Interviewer: The target is a DUF2624 domain-containing protein, with this sequence: MENVHPMIQQIVNQRINQVTADELYQQAVQFGIPISKDQAARVAGRVHGKNINLFDSAGQKTLRQILVEELGQNMAERLNRRFEELMAKYQ

The starting design is an 88-residue minibinder: MSLEALRAIGDGIYNAMFEWVAYFEIAESDEYPEEEKEKARLQVARADYKIGKLNRLASASPEEAERIKREMREKLDEMEEEYRRRFG

Folding the sequences together gives this model.
């Protein structure tokens, strides 16, 4: 598997760190992921400005903790497992 | 390559990563009918293809970039037609 280009990593990280509540909620509705508007707002608010790096373990851990605390263990574990599968493919 | 082009590539990968994760959950879940899982598998494959090609595009020479963009356009059109033919 090929590593993601460093400049692309920076852009992807900028996008996740600027994610909005409306964006998260619309994506969840589109894909049938049962989260509330309030949960989406709390996740987006906690991600915003954290400078999360999706391409390193510390950033992934921070995101996972936010998801657990705001969405609950079961939902967060399901989403995080899929994300880890993706990152293993491109890390 | 220009910063504008790199931004467009990064935006595309960001969106495709979200698509990949969401559709992969459906594709691998026993909670969905087989037809819905088949649709999701095609969408995972499409998202995966986009991520890989866009990532290579970010490092491509001008000649290689034109080849990659042409291949992507053709393949994505083919995948879209297959989806419509099977499920549309």
């Amino acid at each position: 598997m090929e590593n993601v280009h460093p400049m692309i990593q920076q852009i992807v990280n900028q996008r996740i760190n600027q994610v909005t509540a409306d964006e998260l909620y619309q994506q969840a509705v589109q894909f049938g992921i049962p989260i509330s508007k309030d949960q989406a707002a709390r996740v987006a608010g906690r991600v915003h400005g954290k400078n999360i790096n999706l391409f390193d373990s510390a950033g992934q851990k921070t995101l996972r903790q936010i998801l657990v605390e705001e969405l609950g263990q079961n939902m967060a574990e399901r989403l995080n497992r899929r994300f880890e599968e993706l990152m293993a493919k491109y890390q | 390559m220009s910063l504008e082009a790199l931004r467009a590539i990064g935006d595309g990968i960001y969106n495709a990563m979200f698509e990949w994760v969401a559709y992969f959950e459906i594709a691998e879940s026993d909670e969905y009918p087989e037809e819905e899982k088949e649709k999701a598998r095609l969408q995972v494959a499409r998202a995966d293809y986009k991520i890989g090609k866009l990532n290579r595009l970010a490092s491509a020479s001008p000649e290689e970039a034109e080849r990659i963009k042409r291949e992507m356009r053709e393949k994505l059109d083919e995948m879209e037609e297959e989806y419509r033919r099977r499920f549309g």

Where does it sit?

Designer: Its first two helices lie against a mostly helical surface of the target, where hydrophobic side chains mix with charged ones. All structures and binding outcomes here are computed, not measured.

Interviewer: We'll call the best design so far the reference. The first swaps are L3R and L6A, in binder helix 1. Leu3 grazes target Met7, and Leu6 rests against it. Is this a stronger binder or a weaker one?

Designer: Neither; it's predicted to bind about equally, so the start remains the reference. Ala6 still reaches target Met7, Arg3 has no steady partner, and hydrogen bonds to target Gln14 and Glu23 give way to packing elsewhere. Neither leucine seems essential.

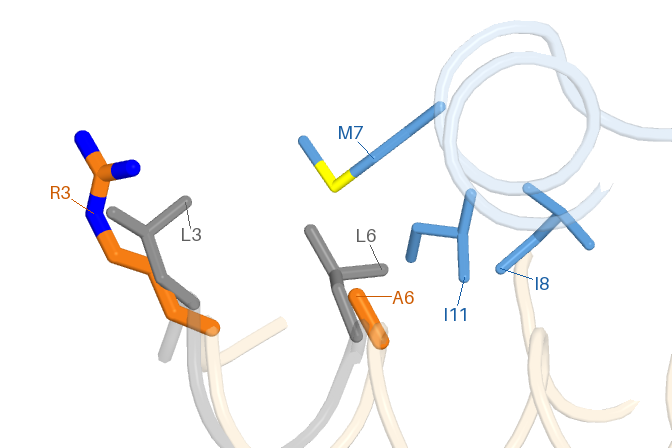
L3R and L6A, with old side chains in gray, new ones in orange, and target Met7, Ile8 and Ile11 in blue. In every panel, a dashed line is a polar contact in that particular model; the text follows the consensus of the predictions, so the two can differ.

Interviewer: Next are E28K in helix 1 and G52H in helix 2. Glu28 hardly meets target Arg82, and Gly52 just brushes target Tyr90. Is this a gain-of-affinity pair?

Designer: Yes, predicted affinity improves greatly, and both swaps enter the reference. Lys28 lies against target Arg82. His52 packs and hydrogen-bonds with target Glu2, which also gains a bond from binder Asn55. Securing the target's N-terminus may help, but neither swap can take the credit alone.

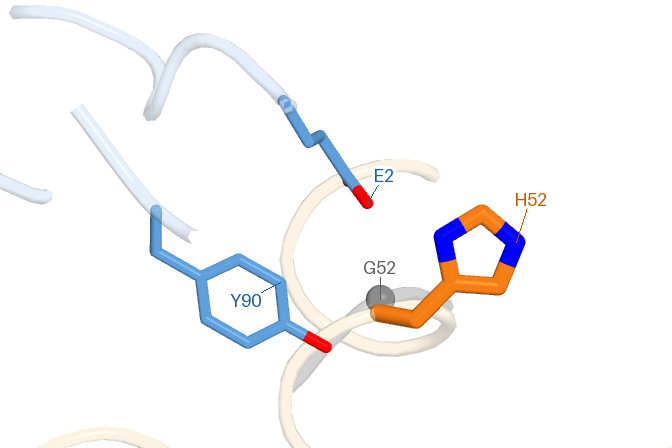
G52H beside target Glu2 and Tyr90.

Interviewer: Ile13, in helix 1, sits against target Ile8. Does I13R favour binding or disfavour it?

Designer: It strongly disfavours it in the prediction, so Ile13 stays. No reliable pose emerges. A long, charged side chain probably fits poorly on this hydrophobic patch.

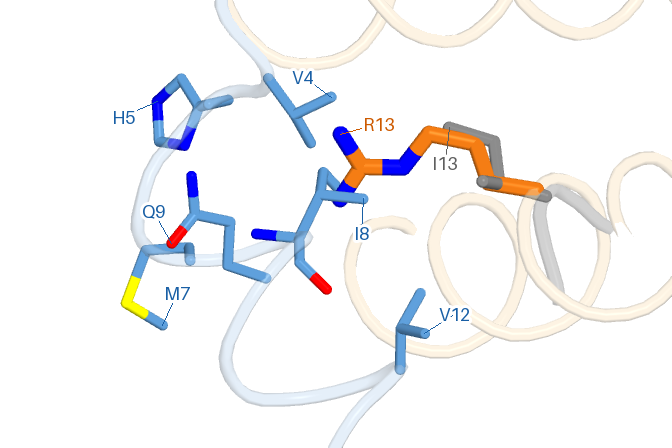
I13R laid onto the earlier design's pose, near target Met7, Ile8 and Val12.

Interviewer: Ala58, in helix 2, touches target His5 and Ile8. Is binding gained or reduced with A58P?

Designer: Predicted binding is reduced, and the reference keeps alanine. Pro58 touches the same residues, though binder His52 loses its packing with target Glu2. Proline lacks the backbone NH a helix uses for hydrogen bonding, so it may distort this one.

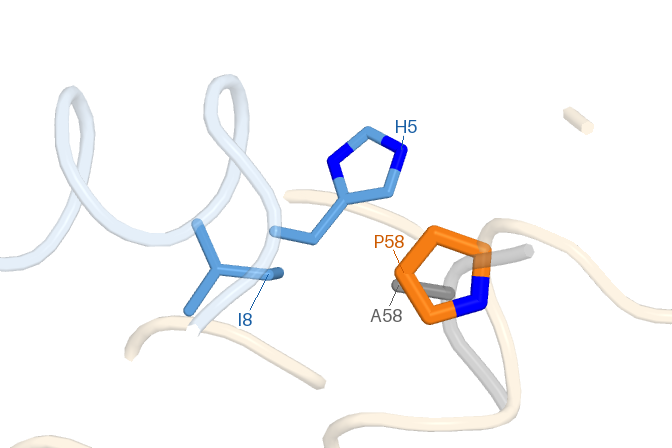
A58P with target His5 and Ile8.

Interviewer: Now L6N with D48E. Leu6 only skims target Met7, Ile8 and Ile11 here. Asp48, in helix 2, nestles against target Lys89 and Tyr90, salt-bridging the first and hydrogen-bonding the second. Would these swaps hurt how the binder sticks?

Designer: Yes, they're predicted to hurt badly, and both are dropped. Asn6 touches target Met7. Glu48 still meets target Lys89 but loses the salt bridge and its hold on Tyr90. Since position 6 tolerates alanine, I suspect glutamate's extra length, though it isn't isolated.

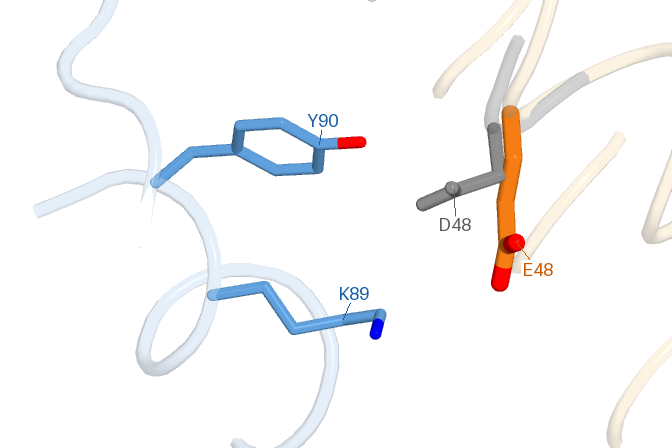
D48E with target Lys89 and Tyr90.

Interviewer: Binder Lys28 leans on target Arg82. Is the K28L design stronger than the reference, or weaker?

Designer: Neither; modelled binding is about the same, and Lys28 stays. Leucine leans on that arginine too, suggesting that a hydrocarbon stretch suffices and the positive charge is dispensable.

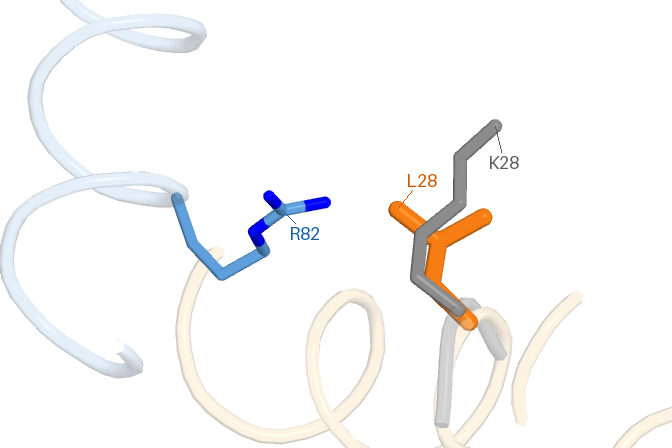
K28L beside target Arg82.

Interviewer: Phe18, in helix 1, lies against target Gln27 and Phe31. Is F18Y a gain-of-affinity swap?

Designer: Yes, computed affinity improves, and Tyr18 joins the reference. It keeps the packing with target Gln27 but not Phe31. A hydroxyl may suit the polar glutamine's surroundings, but no new hydrogen bond appears, so the contacts don't explain the gain.

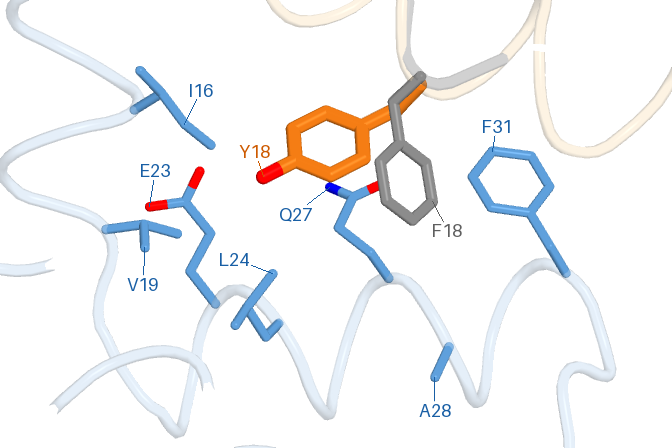
F18Y among target Glu23, Leu24, Gln27 and Phe31.

Interviewer: Glu25, in helix 1, packs and forms salt bridges with target Arg78 and Arg82. Ile51, in helix 2, touches target Tyr90. Do E25R and I51S together favour binding or disfavour it?

Designer: They're predicted to disfavour it heavily, so neither is kept. The binder can't be placed with confidence. Arg25 would probably repel the target's arginines, and serine offers its tyrosine less hydrophobic surface. Either or both could be responsible.

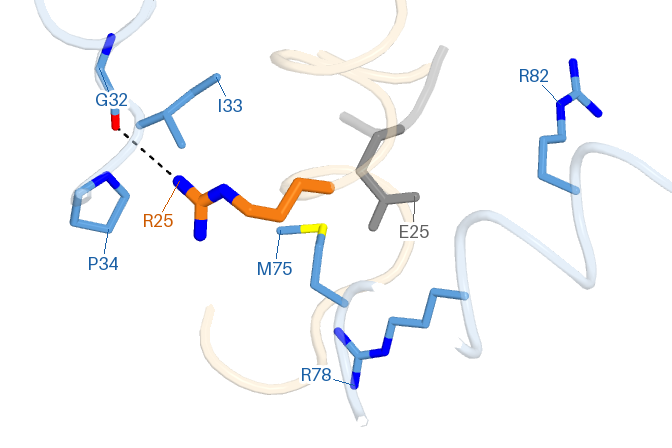
E25R near target Met75, Arg78 and Arg82.

Interviewer: Tyr14, in helix 1, rests on target Val12, Arg15 and Ile16 and hydrogen-bonds to target Glu23. Is binding gained or reduced with Y14R?

Designer: Sharply reduced, by prediction, so Tyr14 stays. There's no dependable pose to inspect. Arginine presumably can't replace the ring's packing, and it brings positive charge near target Arg15.

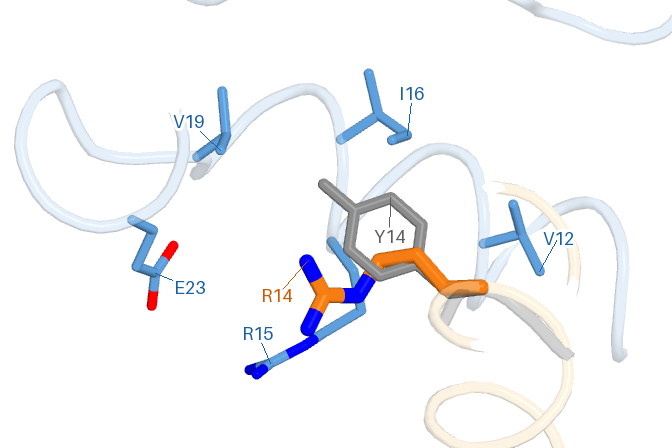
Y14R with target Val12, Arg15, Ile16 and Glu23.

Interviewer: Take Y14L at that same spot, with N55Q in helix 2. Asn55 touches target Val4 and hydrogen-bonds to target Glu2 and the backbone of Asn3 and His5. Would the pair hurt?

Designer: Yes, it's expected to hurt a lot, and the reference stands. Of tyrosine's partners, Leu14 keeps only target Arg15, while Gln55 merely grazes target Val4 and Tyr90. Leucine seems too small and glutamine too long, but their effects can't be separated.

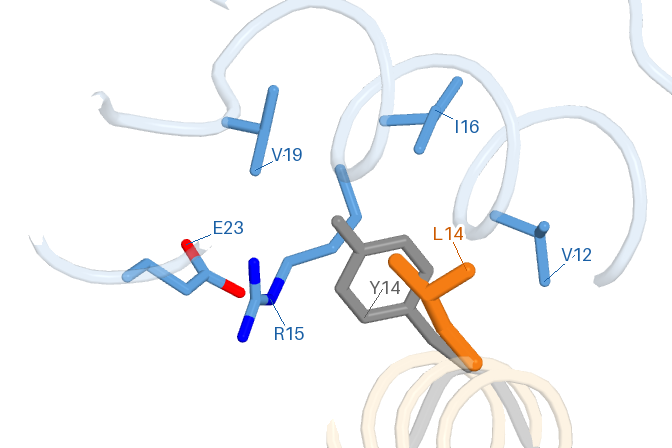
Y14L with target Val12, Arg15, Ile16 and Glu23.

Interviewer: E25D shortens the binder acid that pairs with target Arg78 and Arg82. Is that a stronger binder or a weaker one?

Designer: A weaker one in the prediction, so Glu25 stays. Asp25 keeps the salt bridges but stops packing against target Arg82. Reach apparently matters as well as charge.

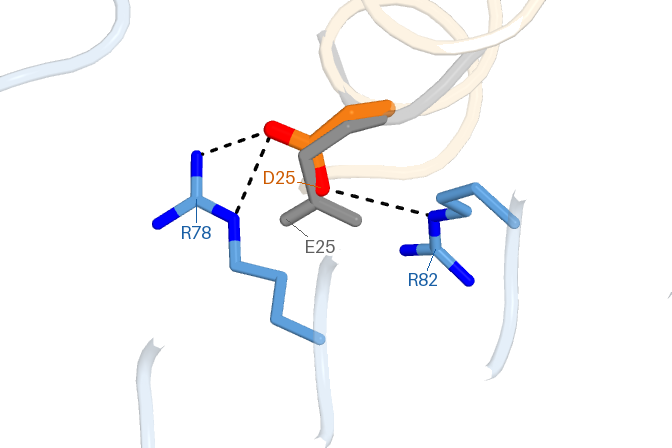
E25D with target Arg78 and Arg82.

Interviewer: In helix 1, Met17 contacts target Val12 and Leu86, and Phe24 contacts target Arg82 and Glu85. Do M17Y and F24V bring a gain in affinity?

Designer: No, they greatly reduce predicted affinity, and neither carries forward. Tyr17 adds target Phe55 and Met87 to its contacts, while Val24 keeps only Arg82. Binder Val21 also loses target Phe83, among other losses. The bulkier tyrosine may disturb neighbouring packing, or the missing ring at 24 may be the cost.

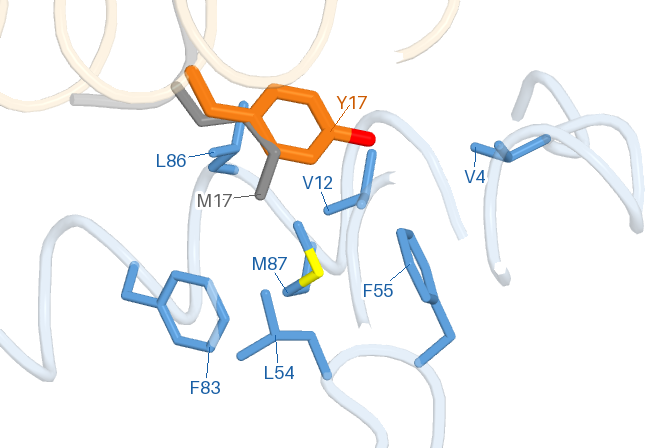
M17Y among target Val12, Phe55, Leu86 and Met87.

Interviewer: Y14F removes just the binder hydroxyl that bonds to target Glu23. Does that favour binding or disfavour it?

Designer: It disfavours modelled binding, so tyrosine stays. Phe14 still covers target Val12, Arg15 and Ile16, and only the hydrogen bond goes. That suggests the hydroxyl contributes in its own right.

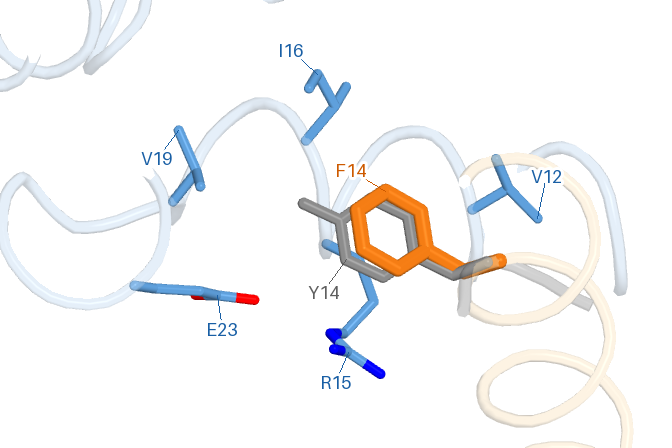
Y14F with target Val12, Arg15, Ile16 and Glu23.

Interviewer: Now Y14L comes with H52N, replacing that tyrosine and the histidine that holds target Glu2. Is binding gained or reduced?

Designer: Predicted binding is much reduced, and both are dropped. Leu14 again keeps only target Arg15, and Asn52 scarcely reaches target Glu2 or Tyr90. Nearby binder residues also lose target Ile8 and Val12. Both Leu14 designs fare poorly, which points toward the lost ring, though Asn52 may contribute.

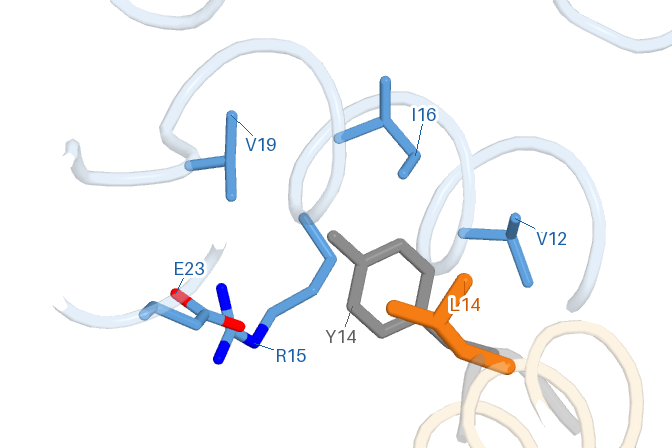
Y14L near target Val12, Arg15, Val19 and Glu23.

Interviewer: Would Y14I alone hurt, where tyrosine spans target Val12, Arg15, Ile16 and Glu23?

Designer: Yes, it's predicted to hurt severely, and the reference is unchanged. No trustworthy pose results. Since phenylalanine costs less, this site seems to want a flat aromatic ring, beyond simple hydrophobicity.

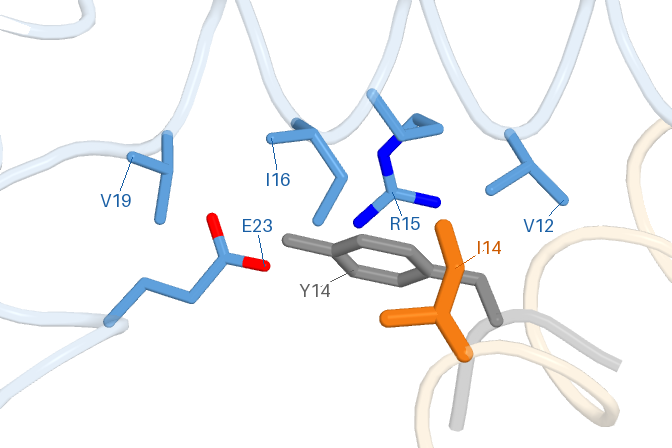
Y14I with target Val12, Arg15, Ile16 and Glu23.

Interviewer: Glu31, in a binder loop, forms a salt bridge with target Arg78. Is the E31M design stronger or weaker?

Designer: Neither; it's expected to bind about equally, so Glu31 stays. Met31 makes no lasting target contact. The bridge seems to add little, perhaps because binder Glu25 already pairs with that arginine.

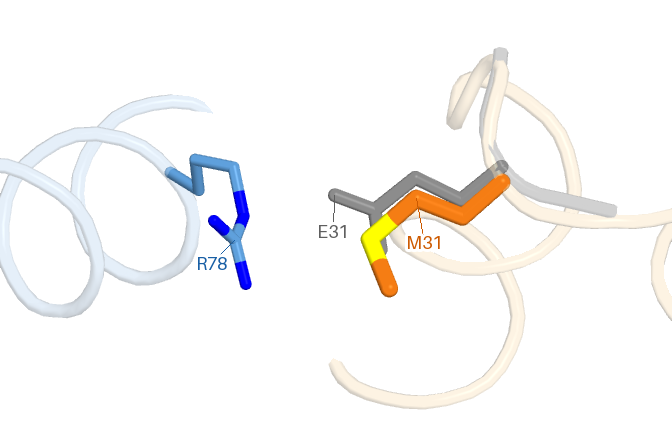
E31M with target Arg78.

Interviewer: D11E comes with E31D. Asp11, in helix 1, salt-bridges target Arg15, as Glu31 does target Arg78. Is this a gain-of-affinity pair?

Designer: No, computed affinity falls steeply, and neither is kept. Glu11 retains its bridge, Asp31 has no steady partner, and binder Asp48 stops packing against target Tyr90. Because Met31 loses its bridge harmlessly, suspicion falls on the longer Glu11, but it isn't isolated, and the contacts don't explain so large a drop.

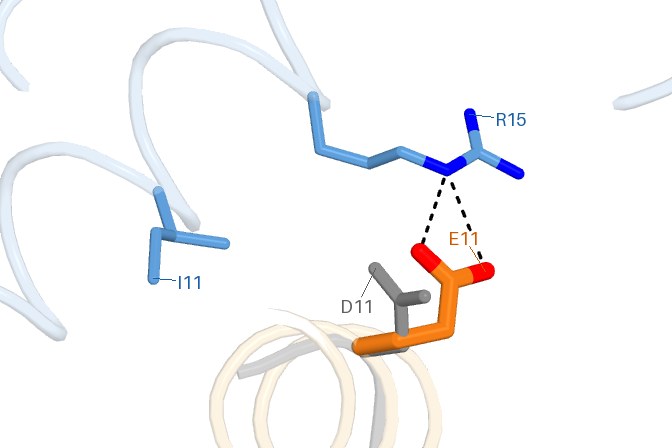
D11E with target Ile11 and Arg15.

Interviewer: Which design comes out best overall?

Designer: The one carrying E28K, G52H and F18Y. It's predicted to bind far better than the start, with a confidently modelled interface. Its sequence is: MSLEALRAIGDGIYNAMYEWVAYFEIAKSDEYPEEEKEKARLQVARADYKIHKLNRLASASPEEAERIKREMREKLDEMEEEYRRRFG

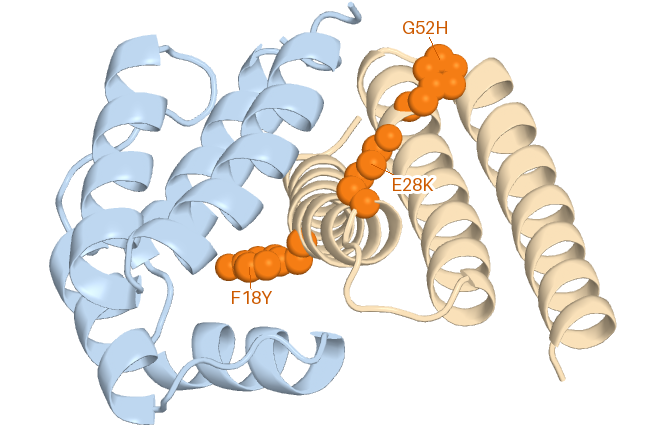
The whole final complex, with the target in pale blue, the binder in pale orange, and side chains that differ from the start as orange spheres.

Interviewer: So what does this target want from a binder?

Designer: Along binder helix 1, the predictions favour hydrophobic Ile13 against target Ile8, and tyrosine at 14, with its ring on target Val12, Arg15 and Ile16 and its hydroxyl on Glu23. They prefer tyrosine to phenylalanine at 18, and glutamate to aspartate at 25, facing target Arg78 and Arg82.

Less certainly, because the evidence comes from paired swaps, they favour keeping binder Asp11, Met17 and Phe24. The same goes for helix 2, with Asp48 and Ile51 at the target's C-terminal end and hydrogen-bonding His52 and Asn55 at its N-terminus. Binder positions 3, 6, 28 and 31 look more forgiving.

They argue against arginine at binder positions 13 or 14, and probably 25, against aliphatic replacements for Tyr14, and against proline at 58. Even a swap that keeps the charge needs care, because this target appears sensitive to side-chain length.